How does a binder hold a surface that is mostly polar? On this target, the AMP-binding enzyme C-terminal domain-containing protein from Acidimicrobiales, the site mixes acidic and basic side chains with exposed backbone and a few hydrophobic groups. Any polar group that gives up water on binding needs a new partner.

Target sequence: MVDRAKDLIIVSGFNVFPAEVERVLNAHPGVVESGVVGVPHPHTGESVKAFVVAEPGRVLEEDDLIEWCATELARYKCPTKIDLVDEIPRGLGGKIIRRELGA

Starting binder, a nanobody: EVQLQESGGGLVQAGGSLRLSCAASGSIAGMNRIGWYRQAPGKQREVVAVILQSGETGYVDSVKGRFTISRDNAKNTVYLQMNSLKPEDTAVYYCNVQRGPSAAGREWGKGTLVTVSS

This is the structural model for those sequences.
Amino acid sequence: MVDRAKDLIIVSGFNVFPAEVERVLNAHPGVVESGVVGVPHPHTGESVKAFVVAEPGRVLEEDDLIEWCATELARYKCPTKIDLVDEIPRGLGGKIIRRELGA
Amino acid sequence: EVQLQESGGGLVQAGGSLRLSCAASGSIAGMNRIGWYRQAPGKQREVVAVILQSGETGYVDSVKGRFTISRDNAKNTVYLQMNSLKPEDTAVYYCNVQRGPSAAGREWGKGTLVTVSS
Repeated sequence: MVDRAKDLIIVSGFNVFPAEVERVLNAHPGVVESGVVGVPHPHTGESVKAFVVAEPGRVLEEDDLIEWCATELARYKCPTKIDLVDEIPRGLGGKIIRRELGA
Repeated sequence: EVQLQESGGGLVQAGGSLRLSCAASGSIAGMNRIGWYRQAPGKQREVVAVILQSGETGYVDSVKGRFTISRDNAKNTVYLQMNSLKPEDTAVYYCNVQRGPSAAGREWGKGTLVTVSS
């Protein structure tokens, strides 16, 4: 099965690759795995949304994760919203099924 | 399945240093995420430091600037250099490897005790 979900987010005409944002999030010690998608945004066309699985017992705050991303990524690449989830949907070869990530 | 064995723990005075090693029975080069965790008596095990397959690292605030995680893929060994040790760093330290991108692929070592005296 091939994941046909978009692997590119366009924020105010700039390219944002979900994998780059995922790598930065995954380096956070409290983050076990993450998945990133674009969502519609009235001013930028799209904005970056992340879904994060936390280390067991660890409480992660959305603002702290966004700040973590801001230390490594240009502002337009940073998530504007982060949801905590129990798992990231994956298909063949462990590839994220981005269309199945939450709203 | 990979077996993990930690070593390098012991008794050290506050301000001292220790280097922990985690020897793996197989290749670690393909591991998605490798970490050091610790468990103090009566507390839950907590993450301390992680290193990704890409080489990116992350640390909890309490150890930033004092601890360094590293890996030697040729020796299938993961290290934790611990400097400026404090009594609150006293714990059993465990290494962990995650073969795939999901937490389901995690394997744990048996742990090594670090005691920091004041």

Numbering is sequential along each chain, not by an antibody scheme. All structures and effects here come from computation, not measurement. Each round makes replacements in the parent, the best binder so far, and is compared with it.

## Round 1

Does Gly58Lys, in CDR2, weaken the interaction with the target?

Prediction: Yes, it does. Glycine only grazes target Ala27, Pro29 and Trp68, while lysine rests against all three. However, binder Leu52 loses target Asn26, and binder Val60 loses Pro29. The long, charged side chain may fill this space at its neighbours' expense.

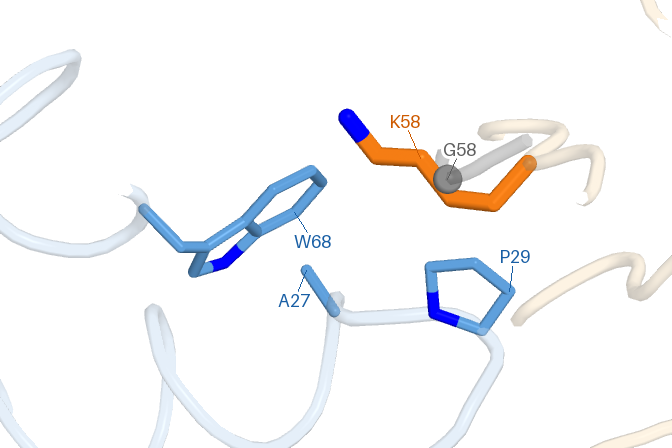
Gly58Lys beside target Ala27, Pro29 and Trp68, with the old side chain gray, the new one orange and target residues blue. These views use one predicted model apiece and draw its polar contacts as dashes; only those that persist from model to model count as bonds in the text.

## Round 2

Do Arg33Asn in CDR1, with Ser102Gly and Arg106Phe in CDR3, weaken binding?

Prediction: Yes, greatly, and no reliable pose emerges. In the parent, both arginines form salt bridges with target Glu55, and Arg33 also hydrogen-bonds to the target backbone at Pro29 and Val31. Ser102 hardly participates. Removing both positive charges is a plausible cause, though no replacement is isolated.

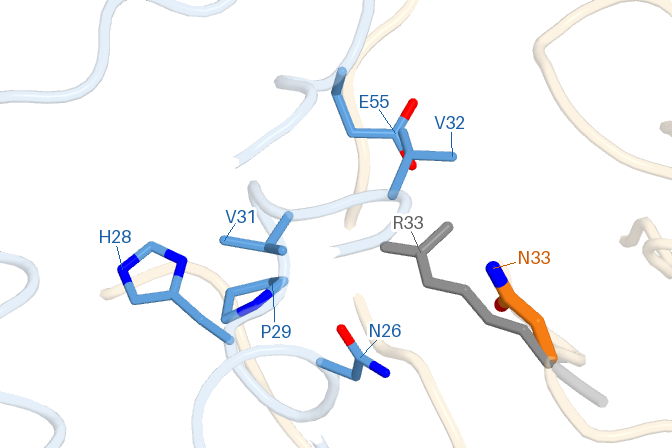
Arg33Asn overlaid on the parent's pose, near target Pro29, Val31 and Glu55.

## Round 3

Do Asn32Tyr, Arg33Lys and Gly58Asn compromise binding?

Prediction: They don't; they strengthen it. Tyr32 packs against and hydrogen-bonds to target Asn26, where asparagine had no stable contact. Lys33 gives up the Glu55 salt bridge and bonds to the target backbone at Asn26 and Val31. Asn58 bonds to the backbone of target Ala27 and lies against Pro29 and Trp68. The new hydrogen bonds may outweigh some lost packing, but the credit is shared. This becomes the parent.

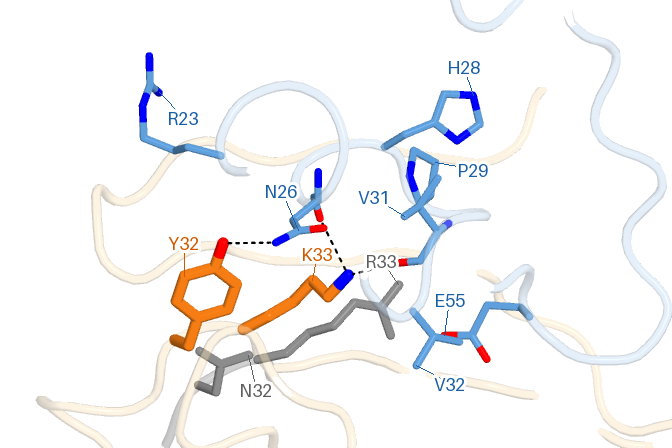
Arg33Lys and Asn32Tyr near target Asn26, Pro29, Val31 and Glu55.

## Round 4

After Glu56Asp, in CDR2, does the binder hold the target more or less avidly?

Prediction: Less avidly, it seems. Glu56 sits near a like charge, target Glu72, and the shorter aspartate has no lasting contact. Relieving that repulsion might be expected to help, so the contacts leave this loss unexplained.

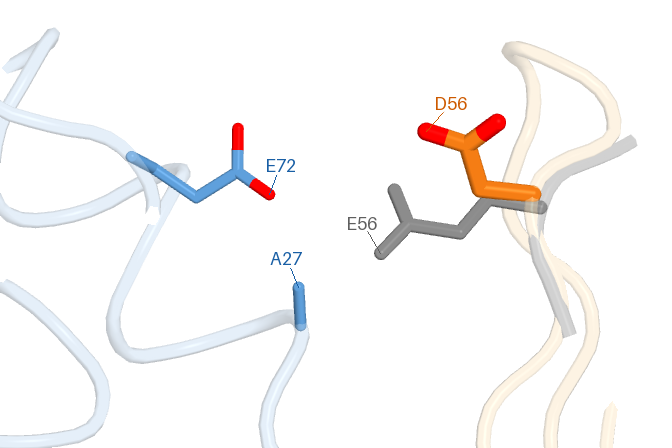
Glu56Asp with target Ala27 and Glu72.

## Round 5

Do Leu52Asn, Glu56Asp and Asn58Leu, all in CDR2, weaken the interaction?

Prediction: Yes, and the pose shifts. Leu58 cannot hydrogen-bond through its side chain and lies against target Pro29 and Arg58. Asn52 now bonds to the target's Ala27 backbone, and Asp56 meets Trp68. Binder Tyr32 trades its bond to Asn26 for bonds to the target backbone. These new contacts apparently fail to compensate, and Glu56Asp is already unfavorable alone.

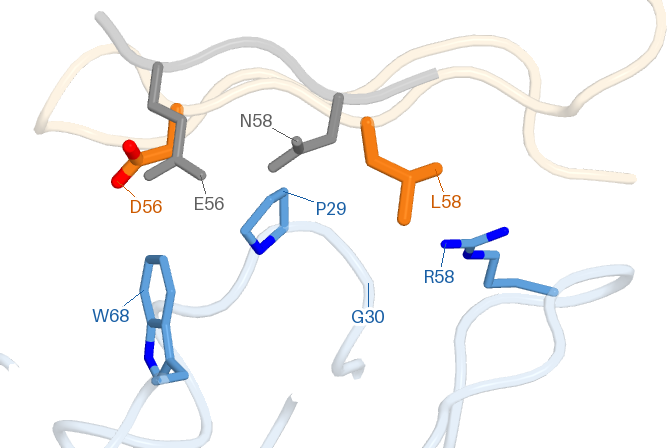
Asn58Leu and Glu56Asp near target Pro29, Arg58 and Trp68, with the parent overlaid on the new pose.

## Round 6

Does Leu52Met weaken binding?

Prediction: No, it strengthens it. Methionine covers target Ala27 as leucine did, and framework Val60 regains its contact with target Pro29. The flexible, unbranched side chain may let this hydrophobic patch settle more closely. Met52 is carried forward.

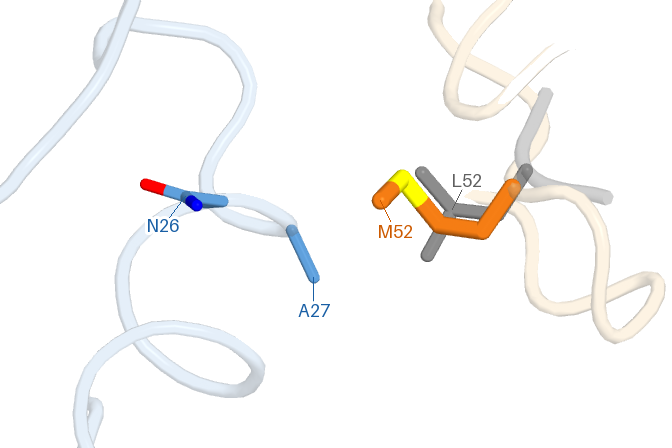
Leu52Met beside target Asn26 and Ala27.

## Round 7

Do Tyr32Ser, Glu56Leu, Asn58Thr and Gln98Phe compromise binding?

Prediction: Yes, severely. Ser32 loses both the hydrogen bond and the packing at target Asn26. Thr58 keeps the bond to target Ala27 but loses Pro29, while Leu56 only brushes Ala27. In CDR3, Phe98 gains packing against target Val32. Losing the tyrosine is a likely contributor, among four simultaneous changes.

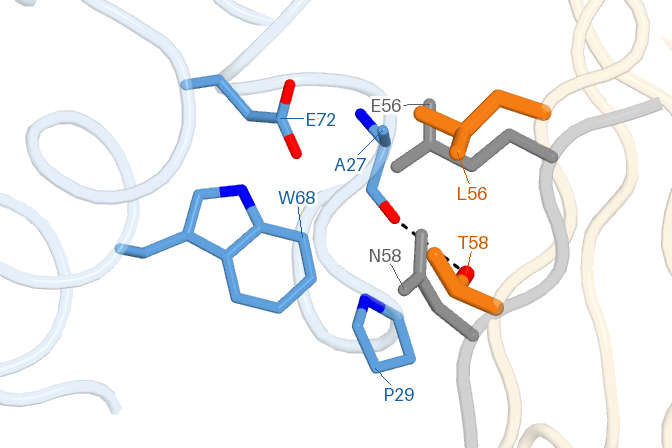
Asn58Thr and Glu56Leu near target Ala27, Pro29, Trp68 and Glu72.

## Round 8

After Tyr32Trp, Tyr59Ile, Ser102Phe and Arg106Tyr, is binding more or less avid?

Prediction: Far less avid, with no dependable pose. The set removes Arg106's salt bridge to target Glu55, alters the partner of target Asn26, and puts a bulky ring where serine meets target Arg90. Tyr59 has only a marginal contact to lose. Lost charge and crowding could both contribute.

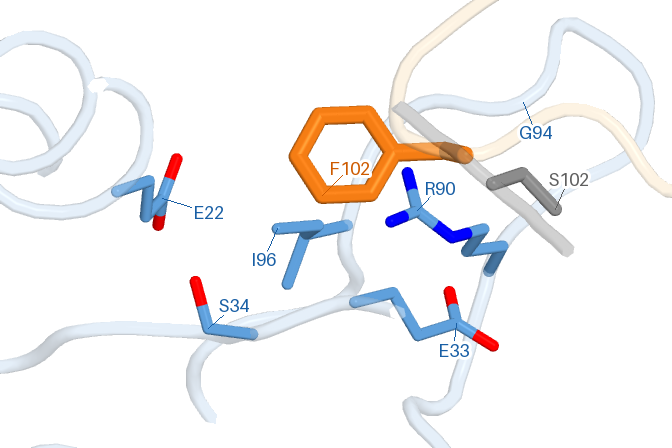
Ser102Phe overlaid on the parent's pose, near target Glu33, Arg90 and Ile96.

## Round 9

Do Tyr32Glu, Ser102Thr and Arg106Lys weaken the interaction?

Prediction: Yes, greatly. Lys106 preserves the salt bridge with target Glu55, but Glu32 fails to engage target Asn26, and Thr102 scarcely reaches target Arg90. New hydrogen bonds from binder Lys33 and Gln98 do not rescue it. Suspicion again falls on the missing tyrosine, without proof.

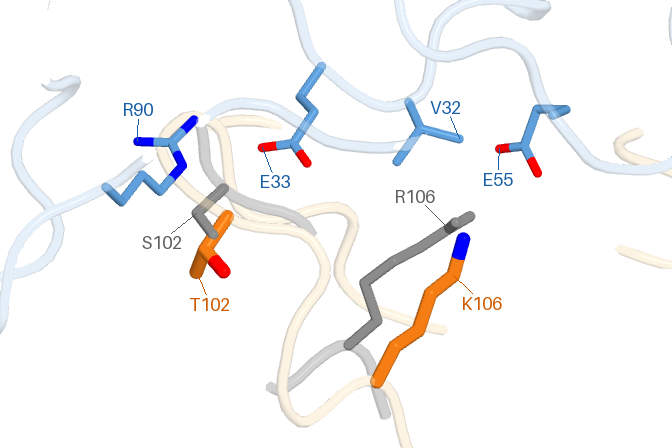
Arg106Lys and Ser102Thr near target Glu33, Glu55 and Arg90.

## Round 10

Do Tyr32Arg, Lys33Ser, Val50Phe and Asn58Asp weaken binding?

Prediction: Yes, drastically, leaving no trustworthy pose. Serine is probably too short to reach the target backbone as Lys33 does, and aspartate lacks the donor that Asn58 offers target Ala27. Tyr32's ring also goes, and phenylalanine may crowd target Pro29. Their separate costs are unknown.

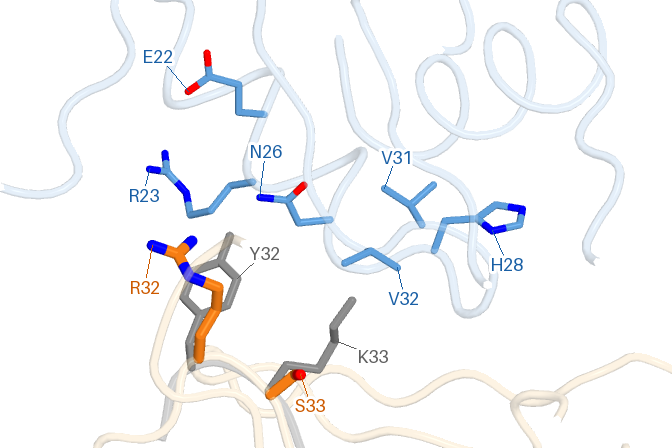
Tyr32Arg and Lys33Ser overlaid on the parent's pose, near target Arg23, Asn26 and Val31.

## Round 11

Do Lys33Gln, Pro101Asn, Ser102Trp and Arg106Met compromise binding?

Prediction: Yes, severely; the binder finds no convincing placement. Two positive charges disappear, one facing the target backbone and one facing target Glu55. In the parent, Pro101 bonds through its backbone to target Arg90 and Ser102 lies against it, so that stretch of CDR3 may also be disturbed.

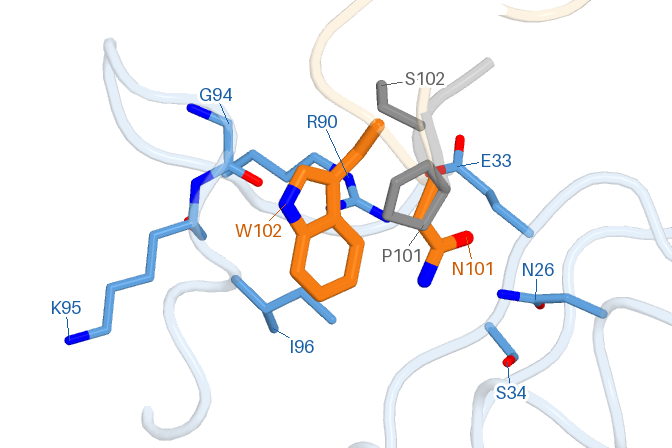
Ser102Trp and Pro101Asn overlaid on the parent's pose, near target Glu33, Arg90 and Gly94.

## Round 12

After Lys33Met, Met52Val and Gln98Met, is the target held more or less avidly?

Prediction: Much less avidly, with the pose unresolved. Methionine resembles lysine in shape but cannot donate hydrogen bonds to the target carbonyls at Asn26 and Val31. Valine shortens the side chain covering target Ala27, while Gln98 has little contact to lose. The missing amine is a reasonable suspect, though not tested alone.

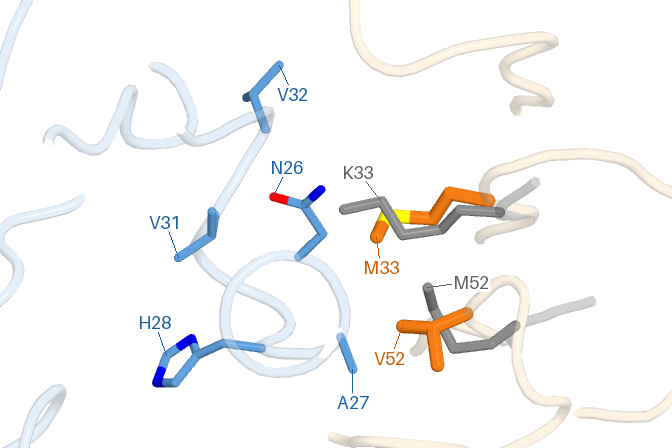
Lys33Met and Met52Val overlaid on the parent's pose, near target Asn26, Ala27 and Val31.

## Round 13

Does Ala104Ser, in CDR3, weaken the interaction?

Prediction: No, it is essentially unaffected. Neither residue makes a persistent contact, so the added hydroxyl presumably faces water. The parent stays.

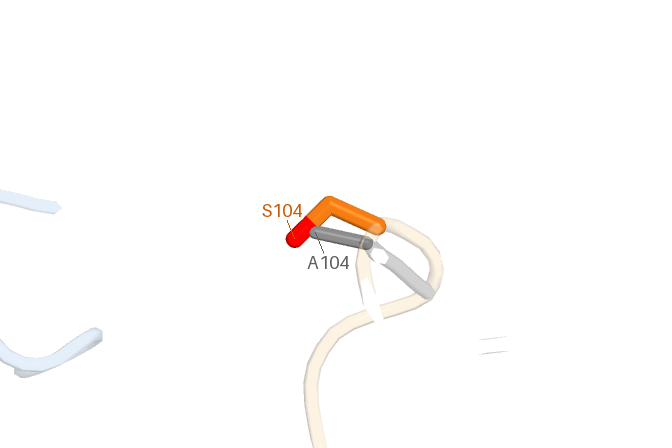
Ala104Ser, with no target residue close enough to draw.

## Round 14

Does Gly105Ser weaken binding?

Prediction: No, binding looks unaffected. This position also stays clear of the target, and the loop appears to tolerate a small side chain. The parent is unchanged.

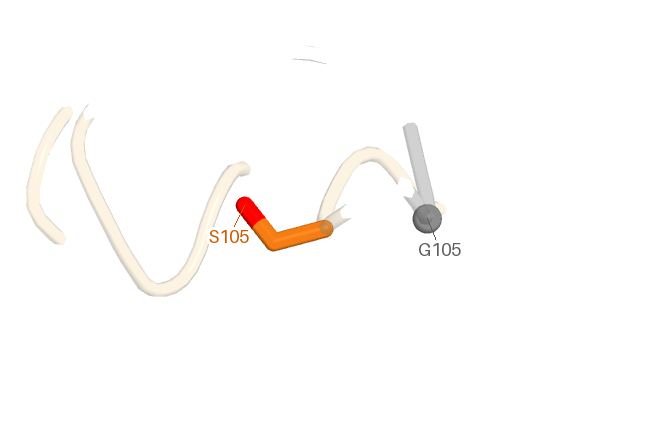
Gly105Ser, with no target residue within drawing range.

## Round 15

Do Ser54Asp in CDR2, with Arg99Lys, Gly100Thr and Gly105Ser in CDR3, compromise binding?

Prediction: They don't; they strengthen it. Asp54 forms a salt bridge with target Arg23, where serine had no partner. The other three make no stable contact, yet binder Ala103 now packs against target Glu33 and bonds to it through its backbone, and Met52 reaches target Asn26. Both charge pairing and a reshaped CDR3 could contribute. All four replacements enter the parent.

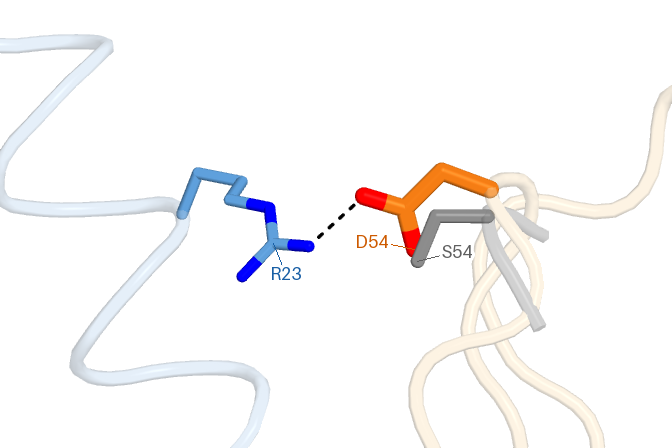
Ser54Asp beside target Arg23.

## Round 16

After Tyr32Ile, does the binder hold the target more or less avidly?

Prediction: Less avidly, it seems. Isoleucine keeps neither the hydrogen bond nor the packing at target Asn26. Binder Met52 also loses Asn26, Asp54 loses its salt bridge, and Gln98 loses a bond to the target's Val32 backbone. This single change suggests that tyrosine both binds directly and steadies the contacts around it.

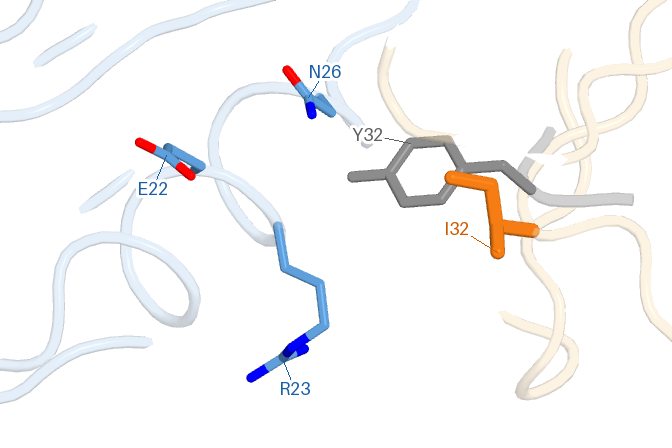
Tyr32Ile near target Glu22, Arg23 and Asn26.

## Round 17

Do Val50Ile, Glu56Asn, Asn58Tyr and Pro101Phe weaken the interaction?

Prediction: Yes, greatly, and the binder shifts. Asn56 loses the salt bridge that Glu56 makes with target Arg23 in this parent, and Tyr58 loses the bond to target Ala27. Phe101 leaves target Arg90 for Arg23 and Asn26, while binder Tyr32 and Lys33 lose their bonds to Asn26. Ile50 gains target Glu55, but the added bulk apparently substitutes poorly for the polar contacts lost.

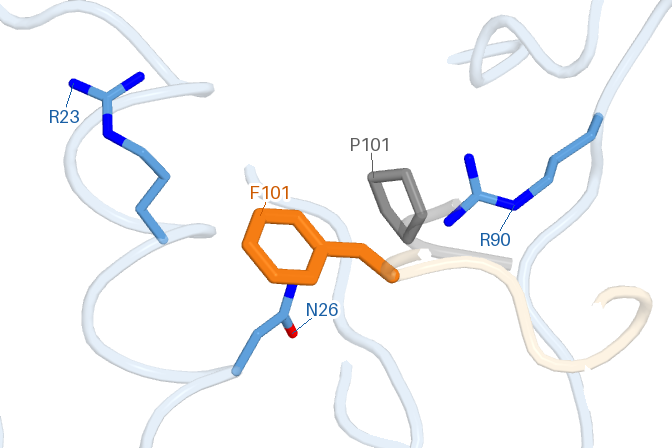
Pro101Phe with target Arg23, Asn26 and Arg90.

## Round 18

Does Ala103Gly weaken binding?

Prediction: No, binding looks unaffected. Packing against target Glu33 disappears, but the hydrogen bond survives because it uses the binder's backbone. The methyl group seems dispensable, and the parent stands.

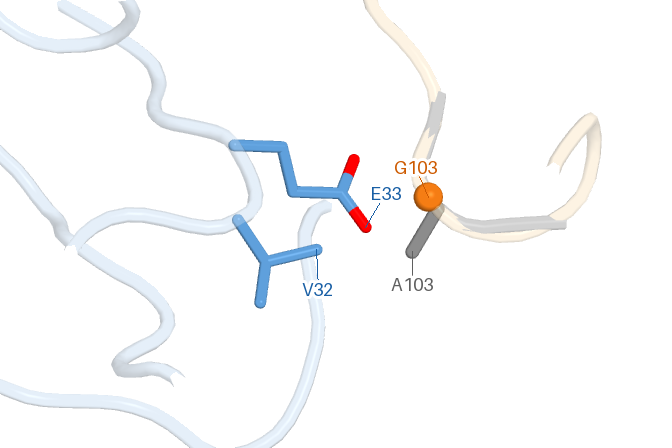
Ala103Gly beside target Val32 and Glu33.

## What the target wants

The best design comes from round 15 and combines the replacements of rounds 3, 6 and 15. It has a confidently modelled interface and is predicted to bind far better than the start.

Final sequence: EVQLQESGGGLVQAGGSLRLSCAASGSIAGMYKIGWYRQAPGKQREVVAVIMQDGETNYVDSVKGRFTISRDNAKNTVYLQMNSLKPEDTAVYYCNVQKTPSAASREWGKGTLVTVSS

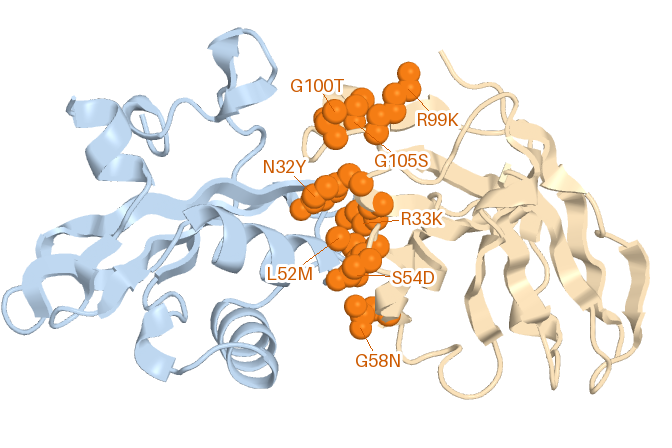
The final complex, with the target pale blue, the binder pale orange and side chains that differ from the start as orange spheres.

The predictions favor a binder that satisfies the target from Asn26 to Val31: tyrosine at 32 against Asn26, and donors for the backbone in Lys33 and Asn58. Flexible Met52 covers target Ala27, and binder valines 47, 50 and 60 surround target Pro29. Charges pair on either side, binder Asp54 and Glu56 with target Arg23, and binder Arg106 with target Glu55, which framework Tyr37 also hydrogen-bonds. Binder positions 101 to 103 meet target Arg90 and Glu33, largely through backbone, and 103 to 105 tolerate the small exchanges tried.

The predictions argue against isoleucine at 32, aspartate at 56 and lysine at 58, each tested alone. Less certainly, since the evidence comes from combinations, they discourage removing the positive charge at 33 or 106 and placing large aromatic rings at 50, 58, 101 or 102.